# Designing a minibinder against nuclear transport factor 2

The target is nuclear transport factor 2 from Penicillium.

Target sequence: MADFKEIAQNFVTYYYTNFDADRTKLAMLYREESNLTFQEADVQGAAAIMEKITTLGFNQVRHEITSIDTQPTPAGGLIVTVIGGLITDGEERPQNFYQTFHLVPEANGGFWVANDMFRLTFPIA

Starting binder sequence: GRYRNFSAEKLVEKEDIEKLKELAKNYDEESKKKIEELLEELAERIKEKFGLEVKLGAFMVYDPNGELLDLFLTGWEEQ

Here is the predicted structure of the unmutated complex.
């Protein structure tokens, strides 16, 4: 009965609530096989991904979500794309971002993040 | 309408969270149904107590061995 859109919404709420409050908690979602692209950097593995996430050079952050797009994959996973604004360290103006996750199912009904692509976006002048 | 997603943990008792976690430890079809029933009960309790019309969901995180690492209670409110 769970709709894949509901699964995606629950995941996104979990991810960004914890990212903004205590991002070290997100280590649980990543594995040795996980890949993160953050802007121009590509990293693999839970330890390297968490190193990247925890050293981003801002202490306070808030994600504001504009939209969530999701599609099931043939292997039972989900592609989830988030568009929103990122506010850091007292800055007033949000910076646009997108982030795409590939959630891979576990037999017990859980998911882990196999692929994660994050990019801050800028207007083209 | 549009939905607003939020953490719903503050709208329920700690005992309710622990009951959800216990059910999620062995997530089979029977436990799934019990979790769904409890989420519906909690949503009704929230409506009665606070006057809020919400749908509740949960996101569970397991390790590769199947041990429950976390359960996060989510709420959805149509705007």
């Amino acid at each position: 009965m769970a709709d894949f859109k509901e699964i995606a919404q629950n995941f996104v709420t979990y991810y960004y609530t914890n990212f903004d409050a205590d991002r070290t908690k997100l280590a649980m979602l990543y594995r040795e096989e996980s890949n993160l692209t953050f802007q121009e950097a590509d990293v693999q593995g839970a330890a390297a991904i968490m190193e990247k996430i925890t050293t981003l050079g801002f202490n306070q952050v808030r994600h504001e979500i504009t939209s969530i797009d999701t599609q099931p994959t043939p292997a039972g996973g989900l592609i989830v794309t988030v568009i929103g604004g990122l506010i850091t360290d007292g800055e007033e103006r949000p910076q646009n971002f997108y982030q795409t996750f590939h959630l891979v199912p576990e037999a017990n009904g859980g998911f882990w993040v196999a692929n994660d692509m994050f990019r801050l976006t800028f207007p083209i002048a | 309408g549009r939905y607003r997603n939020f953490s719903a943990e503050k709208l329920v008792e700690k005992e309710d969270i622990e009951k959800l976690k216990e059910l999620a430890k062995n997530y089979d079809e029977e436990s799934k149904k019990k979790i769904e029933e409890l989420l519906e009960e909690l949503a009704e309790r929230i409506k009665e107590k606070f006057g809020l019309e919400v749908k509740l969901g949960a996101f569970m995180v397991y390790d590769p061995n199947g041990e429950l690492l976390d359960l996060f209670l989510t709420g959805w409110e149509e705007q």

All structures and binding outcomes here are computed by a model, and none has been measured.

## Asp63 to Glu

Would the Asp63 to Glu design be predicted to bind less well than the starting binder? No, about as well. This binder loop residue only grazes the target, at Arg31 before the change and Asn108 after, so its length probably matters little. The starting binder remains the current lead.

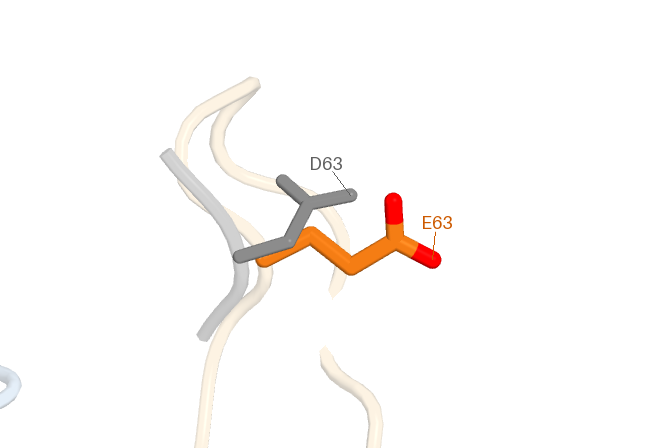
Asp63 to Glu, with the old side chain gray and the new one orange; target residues, blue in other close-ups, are too distant to be drawn. Dashes in these pictures mark polar contacts in a single prediction; the text goes by what most predictions agree on, which may be fewer bonds.

## Tyr62 to Trp

Quick sanity check on Tyr62 to Trp: gain, loss, or wash? A predicted loss. Tyrosine, on the binder's second strand, rests against the target's Asn108 and Gly110. With tryptophan the model cannot place the binder reliably, perhaps because the larger ring does not fit there.

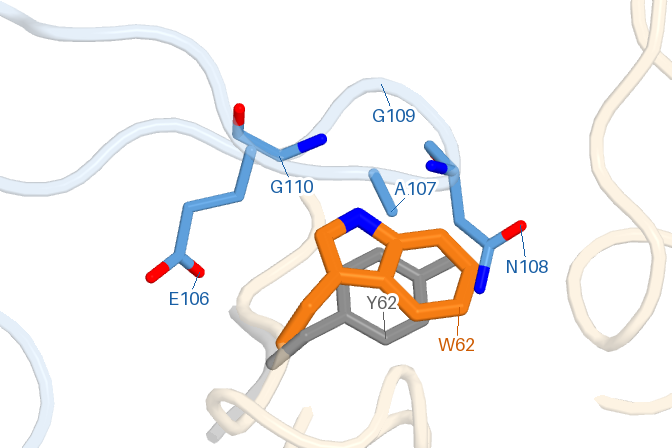
Tyr62 to Trp, beside target residues Glu106 through Gly110.

## Gly57 to Ala and Tyr62 to Trp

Is the binder expected to bind better with Gly57 to Ala and Tyr62 to Trp? No, worse. In the current lead, Gly57 on the second strand just brushes the target's Asn10. The pair gives no dependable complex, so alanine does not rescue the tryptophan, and its own effect is unknown.

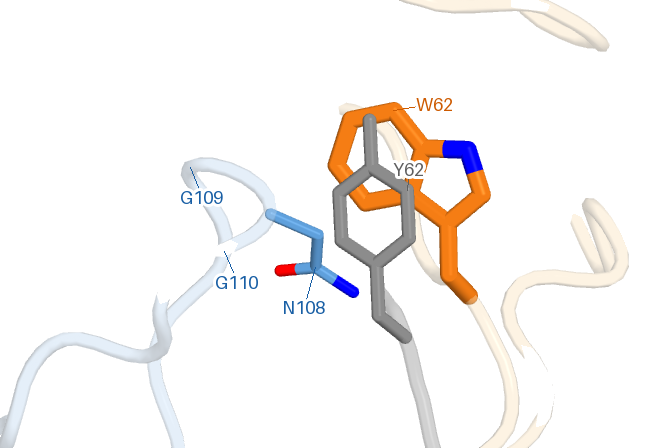
Tyr62 to Trp in the paired design, with target residues Asn108, Gly109 and Gly110.

## Asp70 to Lys

Would Asp70 to Lys be predicted to bind less well than the current lead? Yes, less well. Aspartate, on the binder's third strand, hydrogen bonds to the target's Tyr14, forms a salt bridge with Lys25 and touches Met28. Lysine leaves the binding arrangement uncertain, plausibly because it puts a positive charge beside that target lysine.

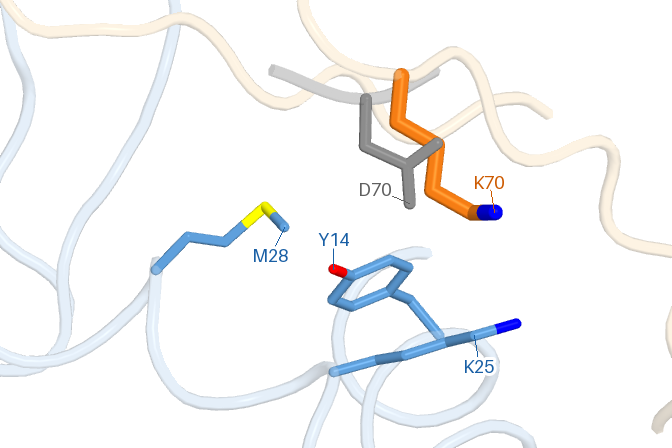
Asp70 to Lys, with target residues Tyr14, Lys25 and Met28.

## Phe59 to Asp

Is Phe59 to Asp a gain, a loss, or a wash? A computed loss. The ring, on the binder's second strand, nestles against the target's Asn10, Phe11 and Tyr14. No reliable complex emerges with aspartate, whose small, charged side chain probably suits this aromatic patch poorly.

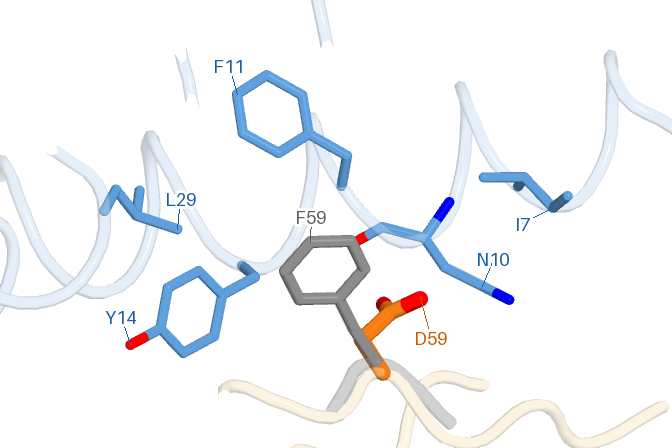
Phe59 to Asp, laid onto the earlier design's pose, with target residues Ile7, Asn10, Phe11, Tyr14 and Leu29.

## Asp63 to Asn

Does predicted binding improve with Asp63 to Asn? No, it is about the same. Like aspartate, asparagine skims the target's Arg31, and it also brushes Glu106, suggesting that this loop position needs no charge. Elsewhere, binder Trp76 loses its hydrogen bond to target Asn10 at no evident cost.

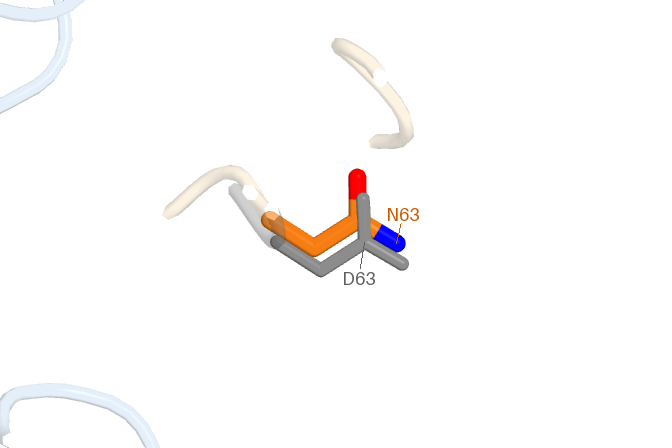
Asp63 to Asn, with no target residue near enough to draw.

## Tyr27 to Gln and Leu69 to Met

Would a design with Tyr27 to Gln and Leu69 to Met bind less well than the current lead? Yes, the model predicts so. Binder Tyr27, in a loop, lies against target Asn108, and third-strand Leu69 against target Met28. The new design cannot be placed with confidence, and either change or both could be responsible.

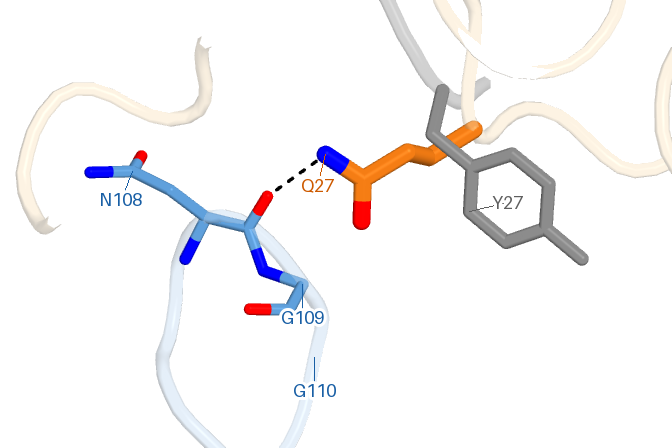
Tyr27 to Gln, with target residues Asn108, Gly109 and Gly110.

## Ala58 to Val and Trp76 to His

Quick check on Ala58 to Val with Trp76 to His: gain, loss, or wash? A predicted gain. On the binder's second strand, position 58 goes from grazing target Asn10 to making a backbone hydrogen bond with it. On the third, tryptophan covers target Glu6 and Gln9 and hydrogen bonds to Asn10, whereas histidine only brushes Gln9.

Meanwhile, binder Tyr3 gains hydrogen bonds to the target's Thr13 and Gln9 backbone, and settles against Ile65. The binder may be seating itself differently, but neither change can be credited alone. Both are carried into the new lead.

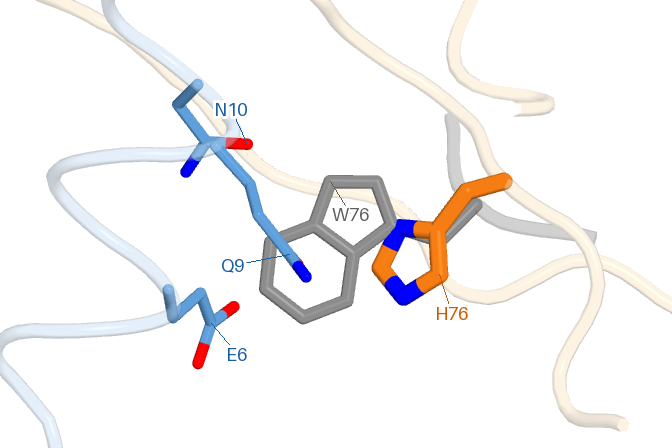
Trp76 to His, with target residues Glu6, Gln9 and Asn10.

## Phe72 to Met

Is the binder predicted to bind better with Phe72 to Met? Yes, far better. Both side chains reach from the third strand to Thr13, Tyr14 and Thr17 on a target helix. Binder His76 gains a hydrogen bond to target Gln9, while binder Tyr3 loses its new hydrogen bonds and Tyr27 a contact with target Gly109.

These contacts do not explain so large a gain, though flexible methionine may follow the helix surface better than a rigid ring. This design becomes the current lead.

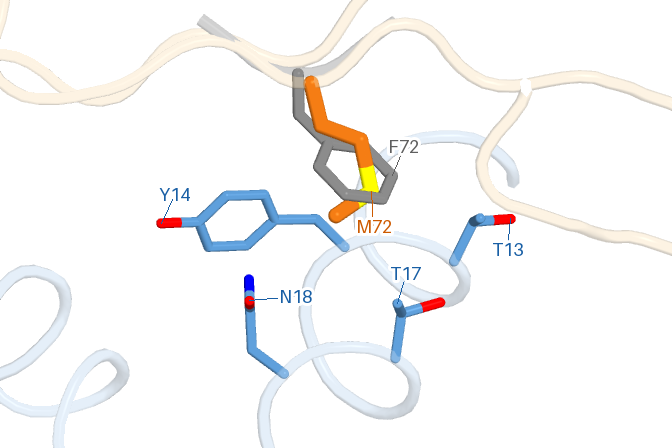
Phe72 to Met, with target residues Thr13, Tyr14, Thr17 and Asn18.

## Asn5 to Leu

Would Asn5 to Leu bind less well than the current lead? No, it is predicted to bind better. This first-strand position trades a hydrogen bond to target Gln9 for packing against Gln9 and Thr13, whose carbon atoms may suit a nonpolar neighbor. The backbone of binder Tyr3 also gains a hydrogen bond to that of target Ile65. Leucine is kept.

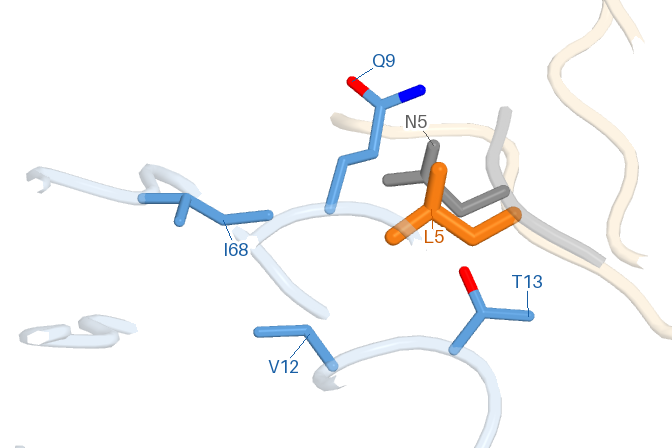
Asn5 to Leu, with target residues Gln9, Val12, Thr13 and Ile68.

## Thr74 to Ser

Gain, loss, or wash for Thr74 to Ser? A modelled loss. Serine preserves this third-strand position's hydrogen bond to target Asn10 and its contact with Thr13, but no longer packs against Asn10. Threonine's extra methyl group seems to matter, and it stays.

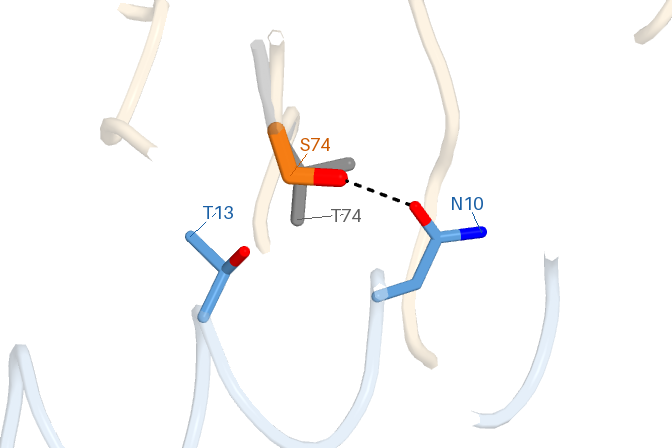
Thr74 to Ser, with target residues Asn10 and Thr13.

## Met60 to Trp

Does computed binding improve with Met60 to Trp? No, it worsens. Methionine, on the second strand, hardly reaches target Gly110, and tryptophan only skims Gly109 and Gly110. Binder Tyr27 even gains contact with target Asn108, so the contacts leave the loss unexplained.

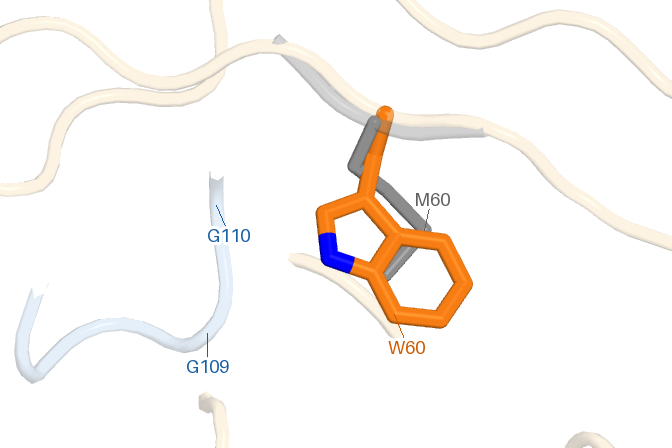
Met60 to Trp, with target residues Gly109 and Gly110.

## Tyr62 to Ser

Would Tyr62 to Ser be expected to bind less well than the current lead? No, about as well. Where tyrosine leans on target Asn108 and Gly110, serine touches Glu106 and Gly110, hydrogen bonds to Asn108, and makes backbone hydrogen bonds with Arg31 and Phe111. Other binder residues add packing nearby, but binder Lys55 loses its salt bridge to target Glu6. The effects may cancel, and tyrosine stays.

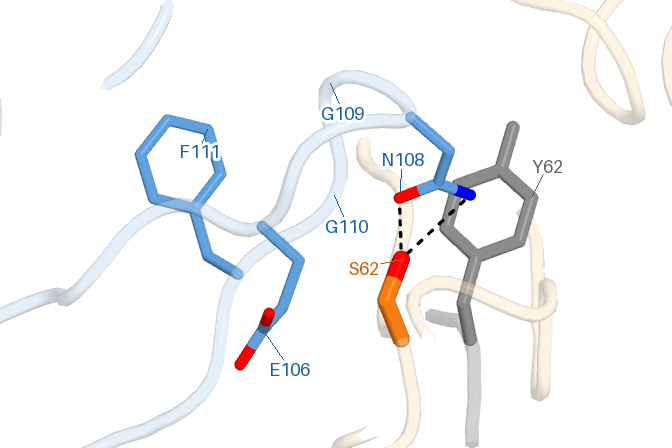
Tyr62 to Ser, with target residues Glu106 and Asn108 through Phe111.

## Pro64 to Glu

Quick sanity check on Pro64 to Glu: gain, loss, or wash? A predicted wash. Glutamate keeps this binder loop against target Arg31 and adds a salt bridge to it. The cost of shedding water or losing proline's stiffness may offset that attraction, and the change is not kept.

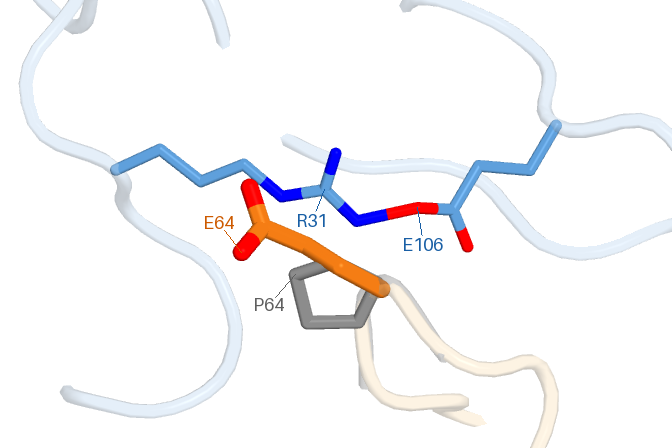
Pro64 to Glu, with target residues Arg31 and Glu106.

## Met72 to Ile

Is predicted binding better with Met72 to Ile? No, far worse. Isoleucine still meets target Tyr14 and Thr17 but loses Thr13, which methionine and phenylalanine both reach. Being hydrophobic is apparently not enough here, and a long, unbranched chain seems to fit best.

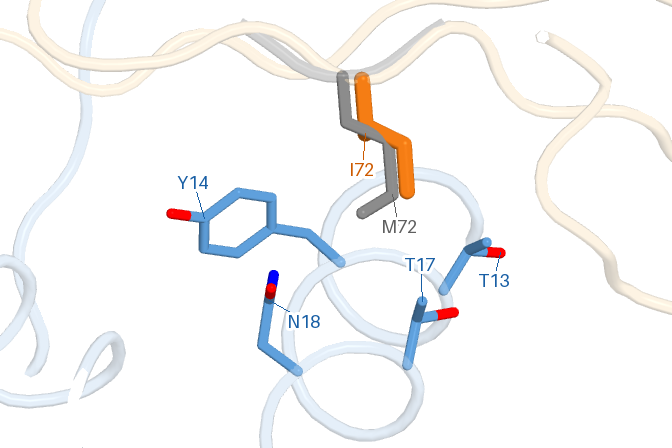
Met72 to Ile, with target residues Thr13, Tyr14, Thr17 and Asn18.

## Asp63 to His

Would Asp63 to His bind less well than the current lead? No, about as well in the model. Aspartate now lightly touches target Arg31, Glu106 and Asn108, and histidine only Asn108. This again suggests a tolerant position at the rim, and the current lead stands.

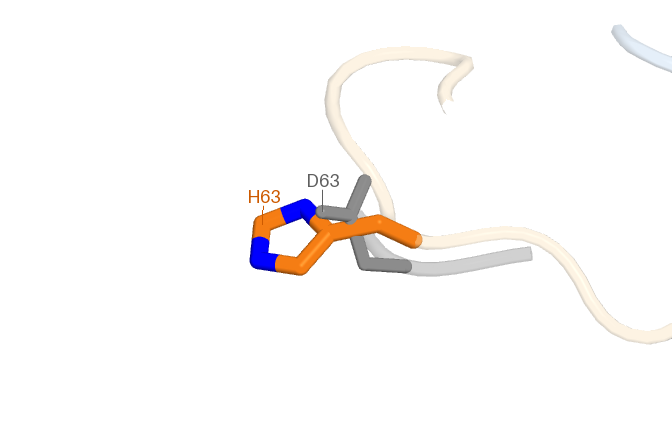
Asp63 to His, with no target residue close enough to show.

## Asp70 to Ile

Is Asp70 to Ile a gain, a loss, or a wash? A large predicted loss. Isoleucine stays against target Tyr14 and Met28 but gives up the hydrogen bond to Tyr14 and the salt bridge to Lys25. Among other shifts, binder Val61 loses contact with target Tyr14 and Leu29. Together with the lysine design, this suggests that the carboxylate is what matters here.

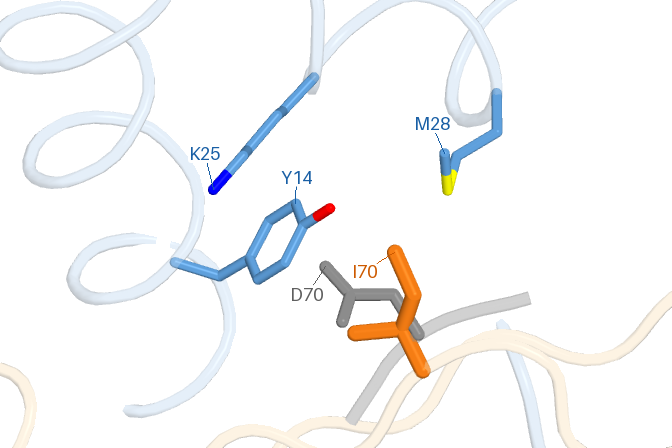
Asp70 to Ile, with target residues Tyr14, Lys25 and Met28.

## What this target wants from a binder

The best design carries Asn5 to Leu, Ala58 to Val, Phe72 to Met and Trp76 to His. It is predicted to bind far better than the start, with a confidently modelled interface.

Final binder sequence: GRYRLFSAEKLVEKEDIEKLKELAKNYDEESKKKIEELLEELAERIKEKFGLEVKLGVFMVYDPNGELLDLMLTGHEEQ

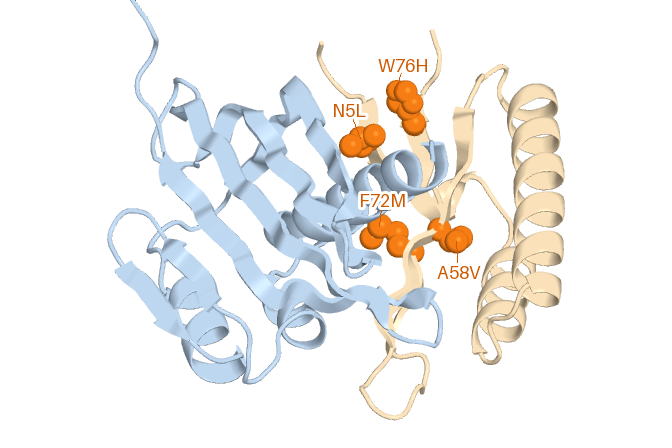
The final complex, with the target pale blue, the binder pale orange and side chains that differ from the start as orange spheres.

The predictions favor binder strands that lay nonpolar side chains across the target's helices, from Gln9 to Thr17 and at Met28 and Leu29. On the binder, that means leucine at 5, phenylalanine at 59 and flexible methionine at 72, with Val61 and Leu69 extending the patch. They also favor aspartate at 70, facing target Tyr14 and Lys25, and threonine at 74, facing target Asn10. Binder Val58 and His76 are supported only as a pair.

At the rim, binder position 63 accepts varied polar residues, 62 accepts serine and 64 glutamate, but added polar contacts there bring no predicted gain. The predictions argue against tryptophan at 60 or 62, aspartate at 59, isoleucine at 72, serine at 74, glutamine at 27 combined with methionine at 69, and giving up the negative charge at 70.